The starting design is a 119-residue nanobody, modelled against a bacterial nucleoside phosphorylase domain-containing protein. All structures and binding effects described here are computed, and experiments might show something different.

Target sequence: MVQGIPLTGIIIATDLEAEPFIKALKMQEIEDRPFPVYGCDNIFLSISGIGKANAAMATAYMCSKFDPKWIMNLGAAGATQASRELGDIYHIEKVIEPDRPHPASGTPYVQIPDVLPGFKKAVLATQDRAVDDIETFRQIAPLADLVDMEGASVVQASKRFGKRCLLFKFVSDTPIHAGQRELIMEHVKHYGAPFCEFISNEVIPVLAPRNDKKRCYVLI

Starting nanobody: QVQLQESGGGLVQAGGSLRLSCAASGFTISDATMGWYRQAPGKEREFVAAIFSDGVTLYADSVKGRFTISRDNAKNTVYLQMNSLKPEDTAVYYCAAHGEVGGISGDYWGQGTQVTVSS

Computed backbone of the complex, before any changes:
């Protein structure tokens, strides 16, 4: 903890998504097992790996090891409608798990993250099976605006540890990009930088306020 | 119908204090996340403070220690107590809410109230 500023734990699935944050915040690797953890002042970032189990374990480790006040899950998401713009940034207000139906009702489990007014909102569907075909996008579209593989489990794990959890995602693909994995990775790289700038300027200061946001970039 | 109505803005000298009020109708503020935002001329709107449904508060770094968000659930009203005001606090202040009305989640905004801090 730096000068009584509360700790924020960031959970990101992949190196590709994390790289802009590590560079911009001048973070240094402080652990490489069981998960890579990077640190800068009052911010810790863990690279969890893809999927619900990895994200939940990384979140639990973050909570147990560093006891942050805030958990934030950041990363790319697919939009369920082709009309959405690549690079658009959303604050998640609700997460459903299409691949995890409640045994009694058959309806997907729901995870409700913490939500701030003033950011563009979306409903997220999290599942372990990647959504990379048009039919699956169409099946999910009535239920959610975005799809990912981690968000629900980060919320679920955060709640188990009594931590507040904010989710922000940016659009890396739409149904017209289905199955085009190399192109989608290029989108993640390209749109990840403006996403990092948005989070660093508009969200991080709210959770871990400093008088000069650029000091975190400089003071690592 | 959801409405948020700000009041309490005005002109004040640097070092002074103001209390803003946001009267809400059409929903219960204790079921929502309530917040204050501000926008100075020629600048982007920025976050000031929030209070979650469970009463936990959050502040922008530029106002922490000087501003206090609070609420009176019986009056369905949110407050922003602003102390030690600086010229850079000059802005239109907006009350905002994120909550559910009639089963539909959404953001709601007030019309804004002007705060001007003279040196």
């Amino acid at each position: 903890m730096v000068q009584g500023i509360p700790l924020t734990g960031i959970i990101i699935a992949t190196d590709l998504e994390a790289e802009p944050f590590i560079k911009a915040l001048k973070m240094q690797e402080i652990e490489d097992r069981p998960f890579p953890v990077y640190g800068c002042d009052n911010i810790f970032l863990s690279i969890s790996g893809i999927g619900k189990a990895n994200a939940a374990m990384a979140t639990a480790y973050m909570c147990s090891k560093f006891d942050p006040k805030w958990i934030m899950n950041l990363g790319a998401a697919g939009a369920t409608q082709a009309s959405r713009e690549l690079g658009d940034i959303y604050h998640i207000e609700k997460v459903i798990e299409p691949d995890r139906p409640h045994p009694a009702s058959g309806t997907p489990y729901v995870q409700i993250p913490d939500v701030l007014p003033g950011f563009k909102k979306a409903v997220l569907a999290t599942q372990d099976r990647a959504v990379d075909d048009i039919e699956t996008f169409r099946q999910i579209a009535p239920l959610a605006d975005l799809v990912d593989m981690e968000g629900a489990s980060v919320v679920q794990a955060s709640k188990r540890f009594g931590k507040r959890c904010l989710l922000f995602k940016f659009v890396s693909d739409t149904p017209i990009h289905a199955g085009q994995r190399e192109l989608i990775m290029e989108h993640v790289k390209h749109y990840g930088a403006p996403f990092c700038e948005f989070i660093s300027n508009e969200v991080i200061p709210v959770l871990a306020p400093r008088n000069d946001k650029k000091r975190c970039y400089v003071l690592i | 119908q959801v409405q948020l109505q700000e009041s309490g803005g005005g002109l004040v000298q640097a070092g002074g204090s103001l209390r803003l009020s946001c009267a809400a109708s059409g929903f219960t503020i204790s079921d929502a996340t309530m917040g204050w935002y501000r926008q100075a001329p020629g600048k982007e709107r920025e976050f000031v403070a929030a209070i979650f449904s469970d009463g936990v508060t959050l502040y922008a770094d530029s106002v922490k220690g000087r501003f206090t968000i609070s609420r009176d659930n019986a009056k369905n009203t949110v407050y922003l107590q602003m102390n030690s005001l600086k010229p850079e606090d000059t802005a239109v202040y907006y009350c905002a809410a994120h909550g559910e009305v009639g089963g539909i989640s959404g953001d709601y905004w007030g019309q804004g109230t002007q705060v001007t801090v003279s040196s």

Residues are numbered sequentially along each chain, not by an antibody scheme. The nanobody sits over the target loop around Pro117, surrounding that proline with Thr33 of CDR1, the framework's Tyr37, and Ala96, His98 and Asp107 of CDR3. Its CDR2 covers a neighbouring patch formed by the target's Trp70, Leu116, Arg164, Val206 and Leu207.

## Variant 1: positions 97 and 105

Arginines in place of Ala97 and Ser105, both in CDR3, are predicted to impair binding severely. The original side chains only graze the target's Pro117 and Glu93, respectively, and the variant has no reliable bound position. Added bulk or positive charge may be responsible, but neither mutation is tested alone.

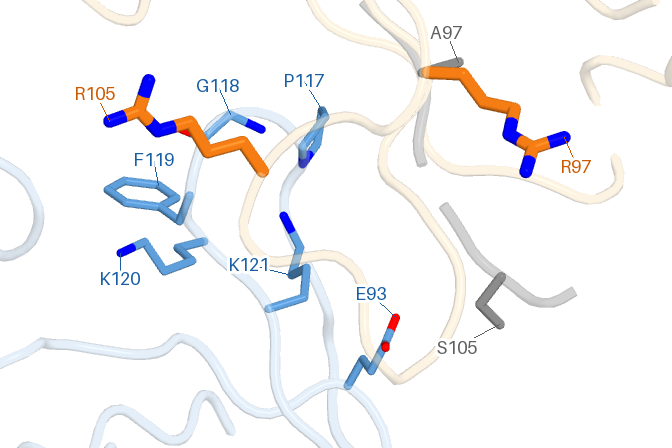
Arginines in place of Ala97 and Ser105, laid onto the earlier pose, with old side chains in gray, new ones in orange and target residues, including Glu93, Pro117 and Lys121, in blue. Each close-up shows one of several predicted models, with close polar atoms joined by dashes; the text follows the consensus of the predictions, so the two can differ.

## Variant 2: position 98

With isoleucine in place of His98 in CDR3, predicted binding falls sharply. The histidine hydrogen-bonds to the target's Glu93 and rests against Val115, Pro117 and Lys121. Isoleucine has neither a flat ring nor a polar group, which may be why the nanobody can no longer be placed with confidence.

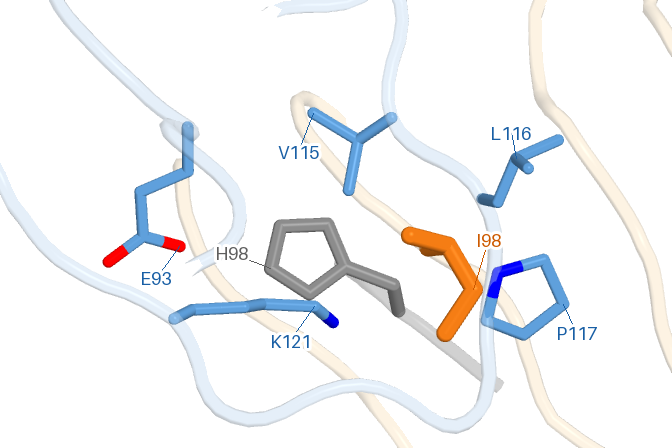
Isoleucine in place of His98, with target Glu93, Val115, Pro117 and Lys121.

## Variant 3: position 33

Isoleucine in place of Thr33 in CDR1 is predicted to impair binding greatly. Threonine touches the target's Pro117 and hydrogen-bonds to the backbone of Val115, whereas the variant's pose is uncertain. Isoleucine is larger and lacks a hydroxyl, and either difference could matter so close to the target's main chain.

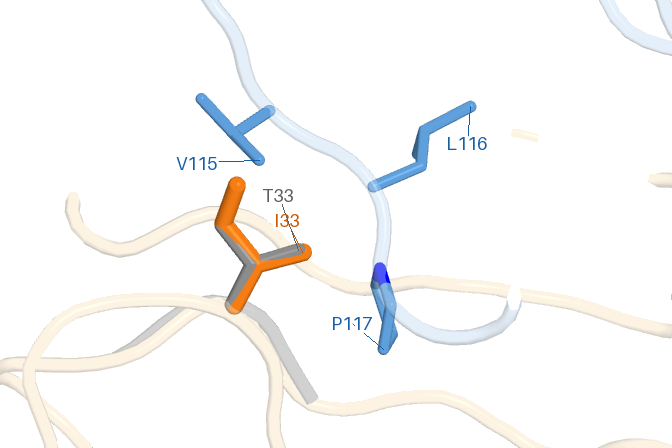
Isoleucine in place of Thr33, overlaid on the earlier pose beside target Val115, Leu116 and Pro117.

## Variant 4: positions 52 and 54

Tyrosine in place of Phe52 and threonine in place of Asp54 together bring a large predicted loss of binding. In CDR2, Phe52 lies against the target's Asp114, Leu116 and Arg164, while Asp54 forms a salt bridge with that arginine. No dependable pose remains. The lost charge pair or a hydroxyl in a partly hydrophobic site could be the cause.

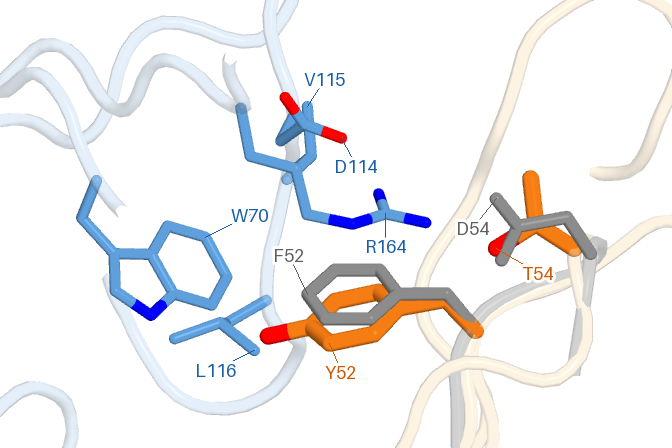
Tyrosine in place of Phe52 and threonine in place of Asp54, laid onto the earlier pose near target Asp114, Leu116 and Arg164.

## Variant 5: positions 52 and 58

Combining isoleucine in place of Phe52 with tryptophan in place of Leu58 is predicted to impair binding heavily. Leu58, also in CDR2, nestles among the target's Trp70, Leu116, Val206 and Leu207. Both positions stay hydrophobic, yet the variant finds no convincing placement. This suggests that shape matters here, although the two effects cannot be separated.

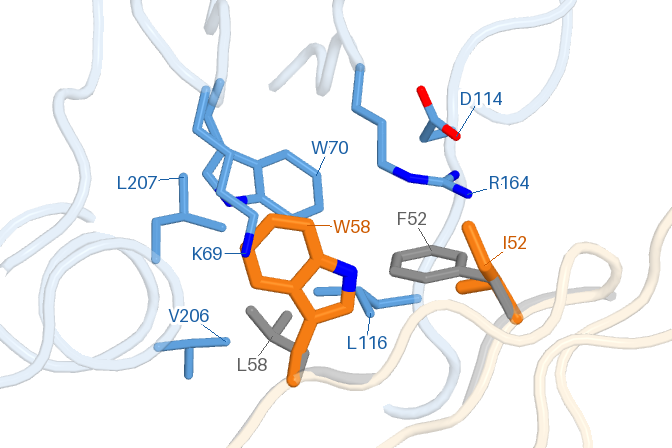
Isoleucine in place of Phe52 and tryptophan in place of Leu58, overlaid on the earlier pose with target Trp70, Leu116, Val206 and Leu207.

## Variant 6: positions 54 and 105

Glutamate in place of Asp54, with alanine in place of Ser105, leaves predicted binding about level. The nanobody sits differently, however. Position 54 loses its salt bridge to the target's Arg164 and finds no lasting partner, while position 105 goes from brushing the target's Glu93 to lying against Glu182 and Leu183. Similar outcomes can thus hide different interfaces. Neither mutation is kept.

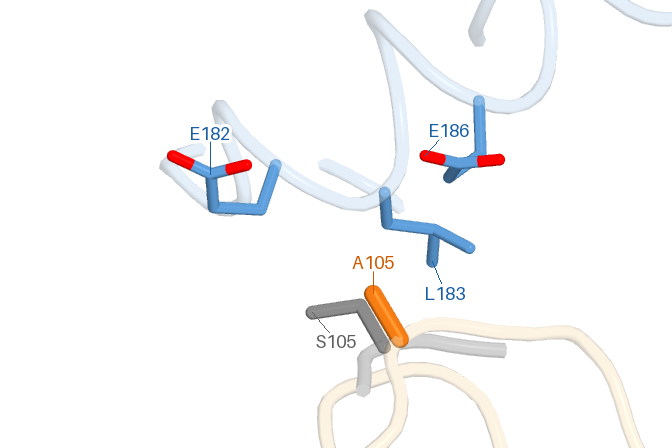
Alanine in place of Ser105, with the old binder laid onto the new pose near target Glu182, Leu183 and Glu186.

## Variant 7: position 98

Leucine in place of His98 is predicted to impair binding drastically. The histidine's hydrogen bond to the target's Glu93 is no longer possible, and the pose becomes doubtful. Leucine branches differently from isoleucine yet fares similarly, which points to what both lack: a ring and polarity.

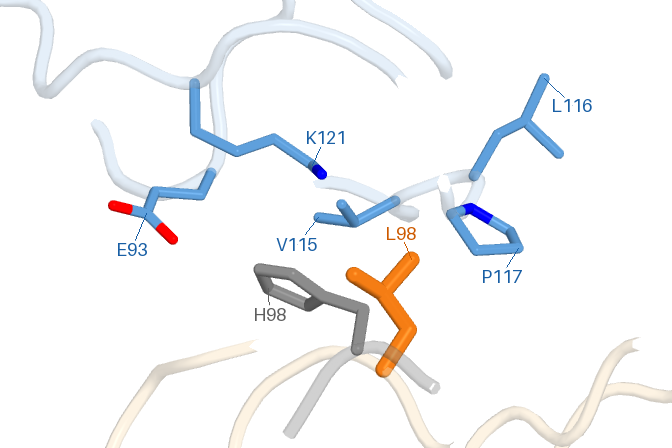
Leucine in place of His98, beside target Glu93, Val115, Pro117 and Lys121.

## Variant 8: position 33

Valine in place of Thr33 weakens predicted binding. Valine nearly matches threonine in shape, but its side chain cannot hydrogen-bond to the backbone of the target's Val115, and no trustworthy pose emerges. Taken with the larger loss for isoleucine, this suggests that the hydroxyl matters and that extra bulk costs more. The starting nanobody is still the best design so far.

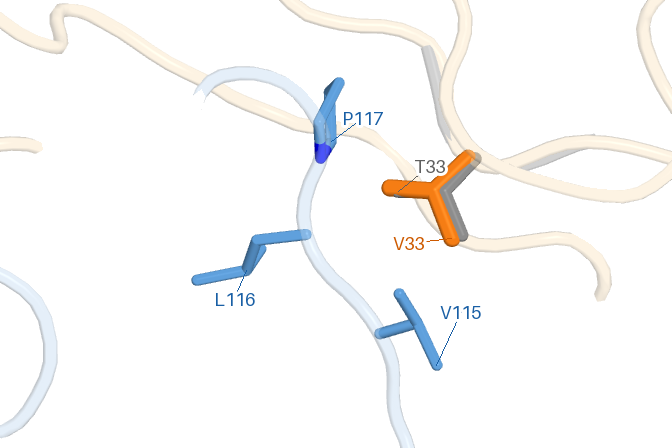
Valine in place of Thr33, laid onto the earlier pose with target Val115, Leu116 and Pro117.

## Variant 9: position 56

Tyrosine in place of Val56 in CDR2 is predicted to improve binding greatly. Valine reaches only the target's Arg164, while tyrosine also lies against Lys69 and Trp70. An aromatic ring plausibly suits this spot because it can pack with both a tryptophan and the long side chains of basic residues. This variant becomes the best design so far.

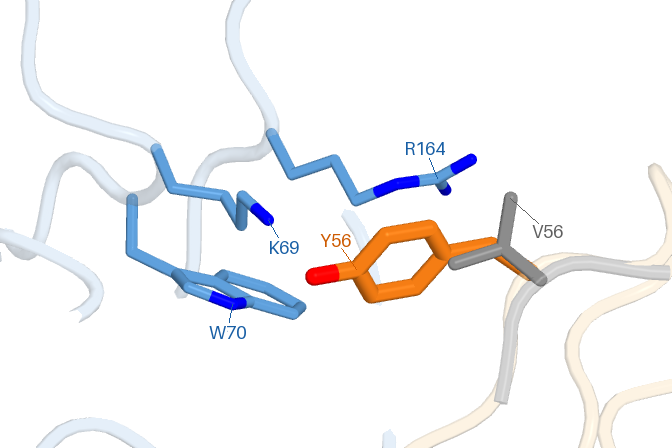
Tyrosine in place of Val56, with target Lys69, Trp70 and Arg164.

## Variant 10: position 58

Methionine in place of Leu58 is predicted to impair binding relative to the Tyr56 design. Both side chains touch the target's Trp70, Val206 and Leu207, and the nanobody's Phe52 even regains contact with the target's Arg164, so the contacts do not explain the loss. Methionine's flexibility may make it costlier to hold in place. Leucine stays.

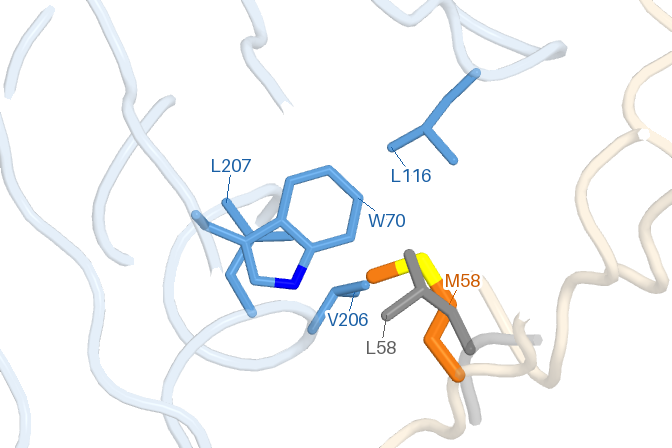
Methionine in place of Leu58, among target Trp70, Leu116, Val206 and Leu207.

## Variant 11: position 56

Putting isoleucine in place of Tyr56 causes a steep drop in predicted binding. Contact with the target's Lys69 and Trp70 disappears, and Arg164 is only skimmed. Like the original valine, isoleucine seems to lack the reach and flat face needed to cover this patch.

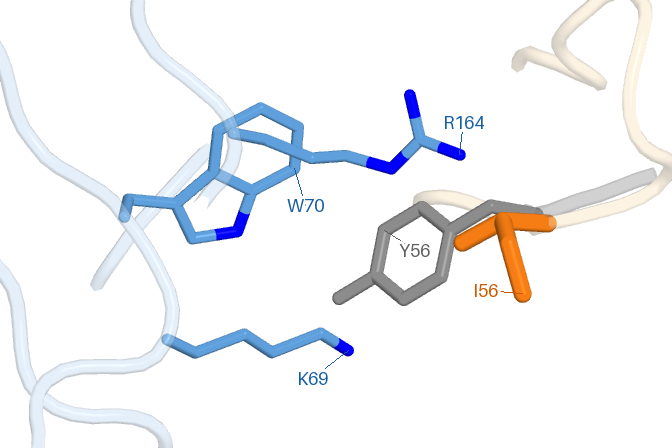
Isoleucine in place of Tyr56, near target Lys69, Trp70 and Arg164.

## Variant 12: position 56

Phenylalanine in place of Tyr56 is predicted to impair binding, though less than isoleucine. The ring still meets the target's Trp70 and Arg164 but no longer engages Lys69. Since phenylalanine is tyrosine without the hydroxyl, the series suggests that ring and hydroxyl both contribute. Tyr56 is retained.

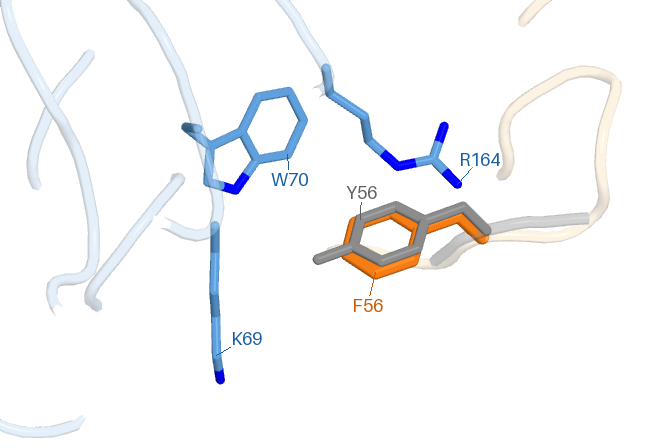
Phenylalanine in place of Tyr56, beside target Lys69, Trp70 and Arg164.

## Variant 13: positions 59 and 98

Aspartate in place of Tyr59 and tyrosine in place of His98 are together predicted to improve binding. Position 59, in CDR2, only brushes the target's Val206 before and after. Tyr98 keeps the histidine's packing against the target's Glu93, Val115, Pro117 and Lys121. It also hydrogen-bonds to Glu93, as His98 does in the starting design but not in the Tyr56 design. That offers a possible explanation, though neither mutation is isolated. Both are carried forward.

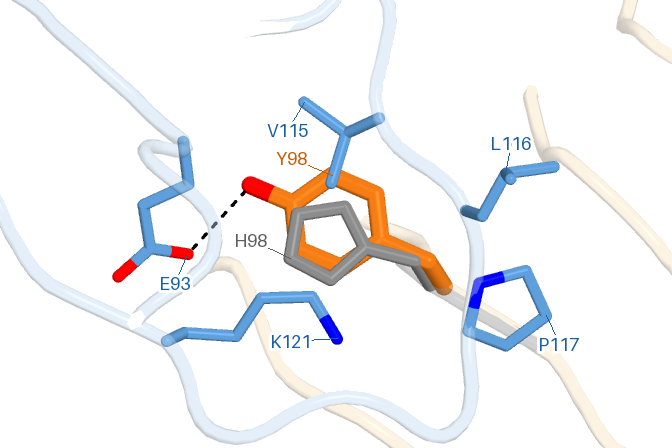
Tyrosine in place of His98, with target Glu93, Val115, Pro117 and Lys121.

## Variant 14: position 98

With isoleucine in place of Tyr98, binding is predicted to be far weaker. The ring against the target's Pro117 and the hydrogen bond to Glu93 are both removed, and the nanobody's placement becomes unreliable. Every aliphatic residue tried here has this effect, supporting a preference for a polar aromatic side chain. Tyr98 remains.

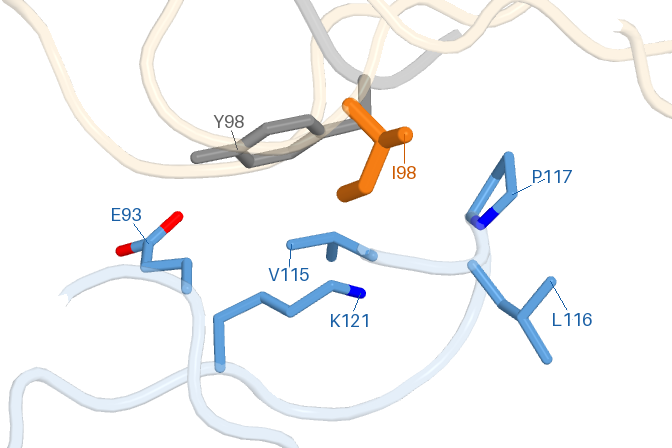
Isoleucine in place of Tyr98, near target Glu93, Val115, Pro117 and Lys121.

## Variant 15: position 29

Phenylalanine in place of Ile29 in CDR1 is predicted to improve binding. Neither residue makes sustained contact with the target, although elsewhere the nanobody's Leu58 recovers its contact with the target's Leu116. The effect may be indirect, perhaps through the nanobody's own packing, but the contacts do not establish a cause. The mutation is kept.

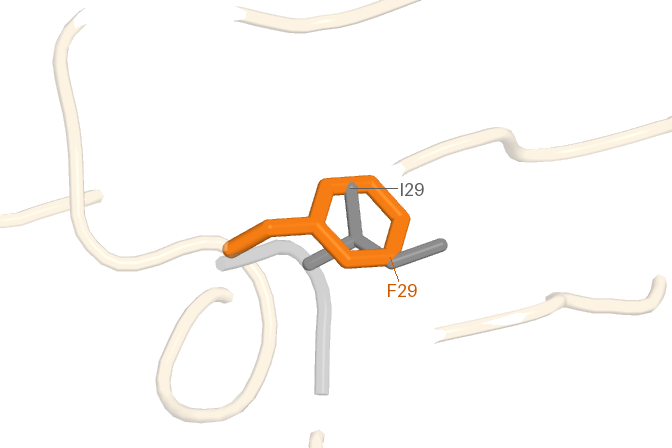
Phenylalanine in place of Ile29, with no target residue close enough to be drawn.

## The final design

Variant 15 is the best overall, with a confidently modelled interface and much better predicted binding than the start. It carries phenylalanine in place of Ile29, tyrosine in place of Val56, aspartate in place of Tyr59 and tyrosine in place of His98.

Final nanobody: QVQLQESGGGLVQAGGSLRLSCAASGFTFSDATMGWYRQAPGKEREFVAAIFSDGYTLDADSVKGRFTISRDNAKNTVYLQMNSLKPEDTAVYYCAAYGEVGGISGDYWGQGTQVTVSS

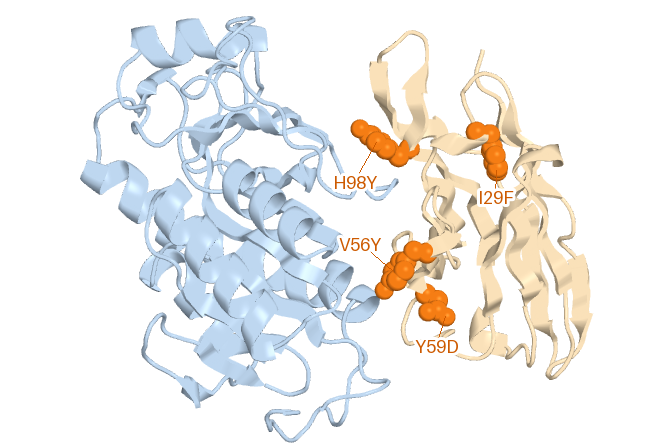
The whole final complex, with the target in pale blue, the nanobody in pale orange and side chains that differ from the start as orange spheres.

## What the predictions favor

Around the target's Pro117 loop, the predictions favor close packing combined with hydrogen bonds to the backbone. The nanobody's Thr33, Tyr37 and Asp107 supply those bonds, and Asp107 also pairs with the target's Lys121. Position 33 does best with small, hydroxyl-bearing threonine, and position 98 with a polar ring that can reach the target's Glu93.

At the neighbouring patch, they favor tyrosine at position 56, which in the final model spans the target's Lys69, Trp70 and Arg164 and hydrogen-bonds to Trp70. The nanobody's Phe52 and Leu58 cover the hydrophobic surface, and its Asp54 pairs with the target's Arg164, although positions 52 and 54 are never varied alone. Away from the interface, phenylalanine is preferred to isoleucine at position 29.

The predictions argue against aliphatic side chains at positions 33, 56 and 98, methionine at 58, and paired arginines at 97 and 105. Hydrophobicity alone appears insufficient for this target, which seems to prefer side chains that fit its shape and also satisfy its nearby polar groups.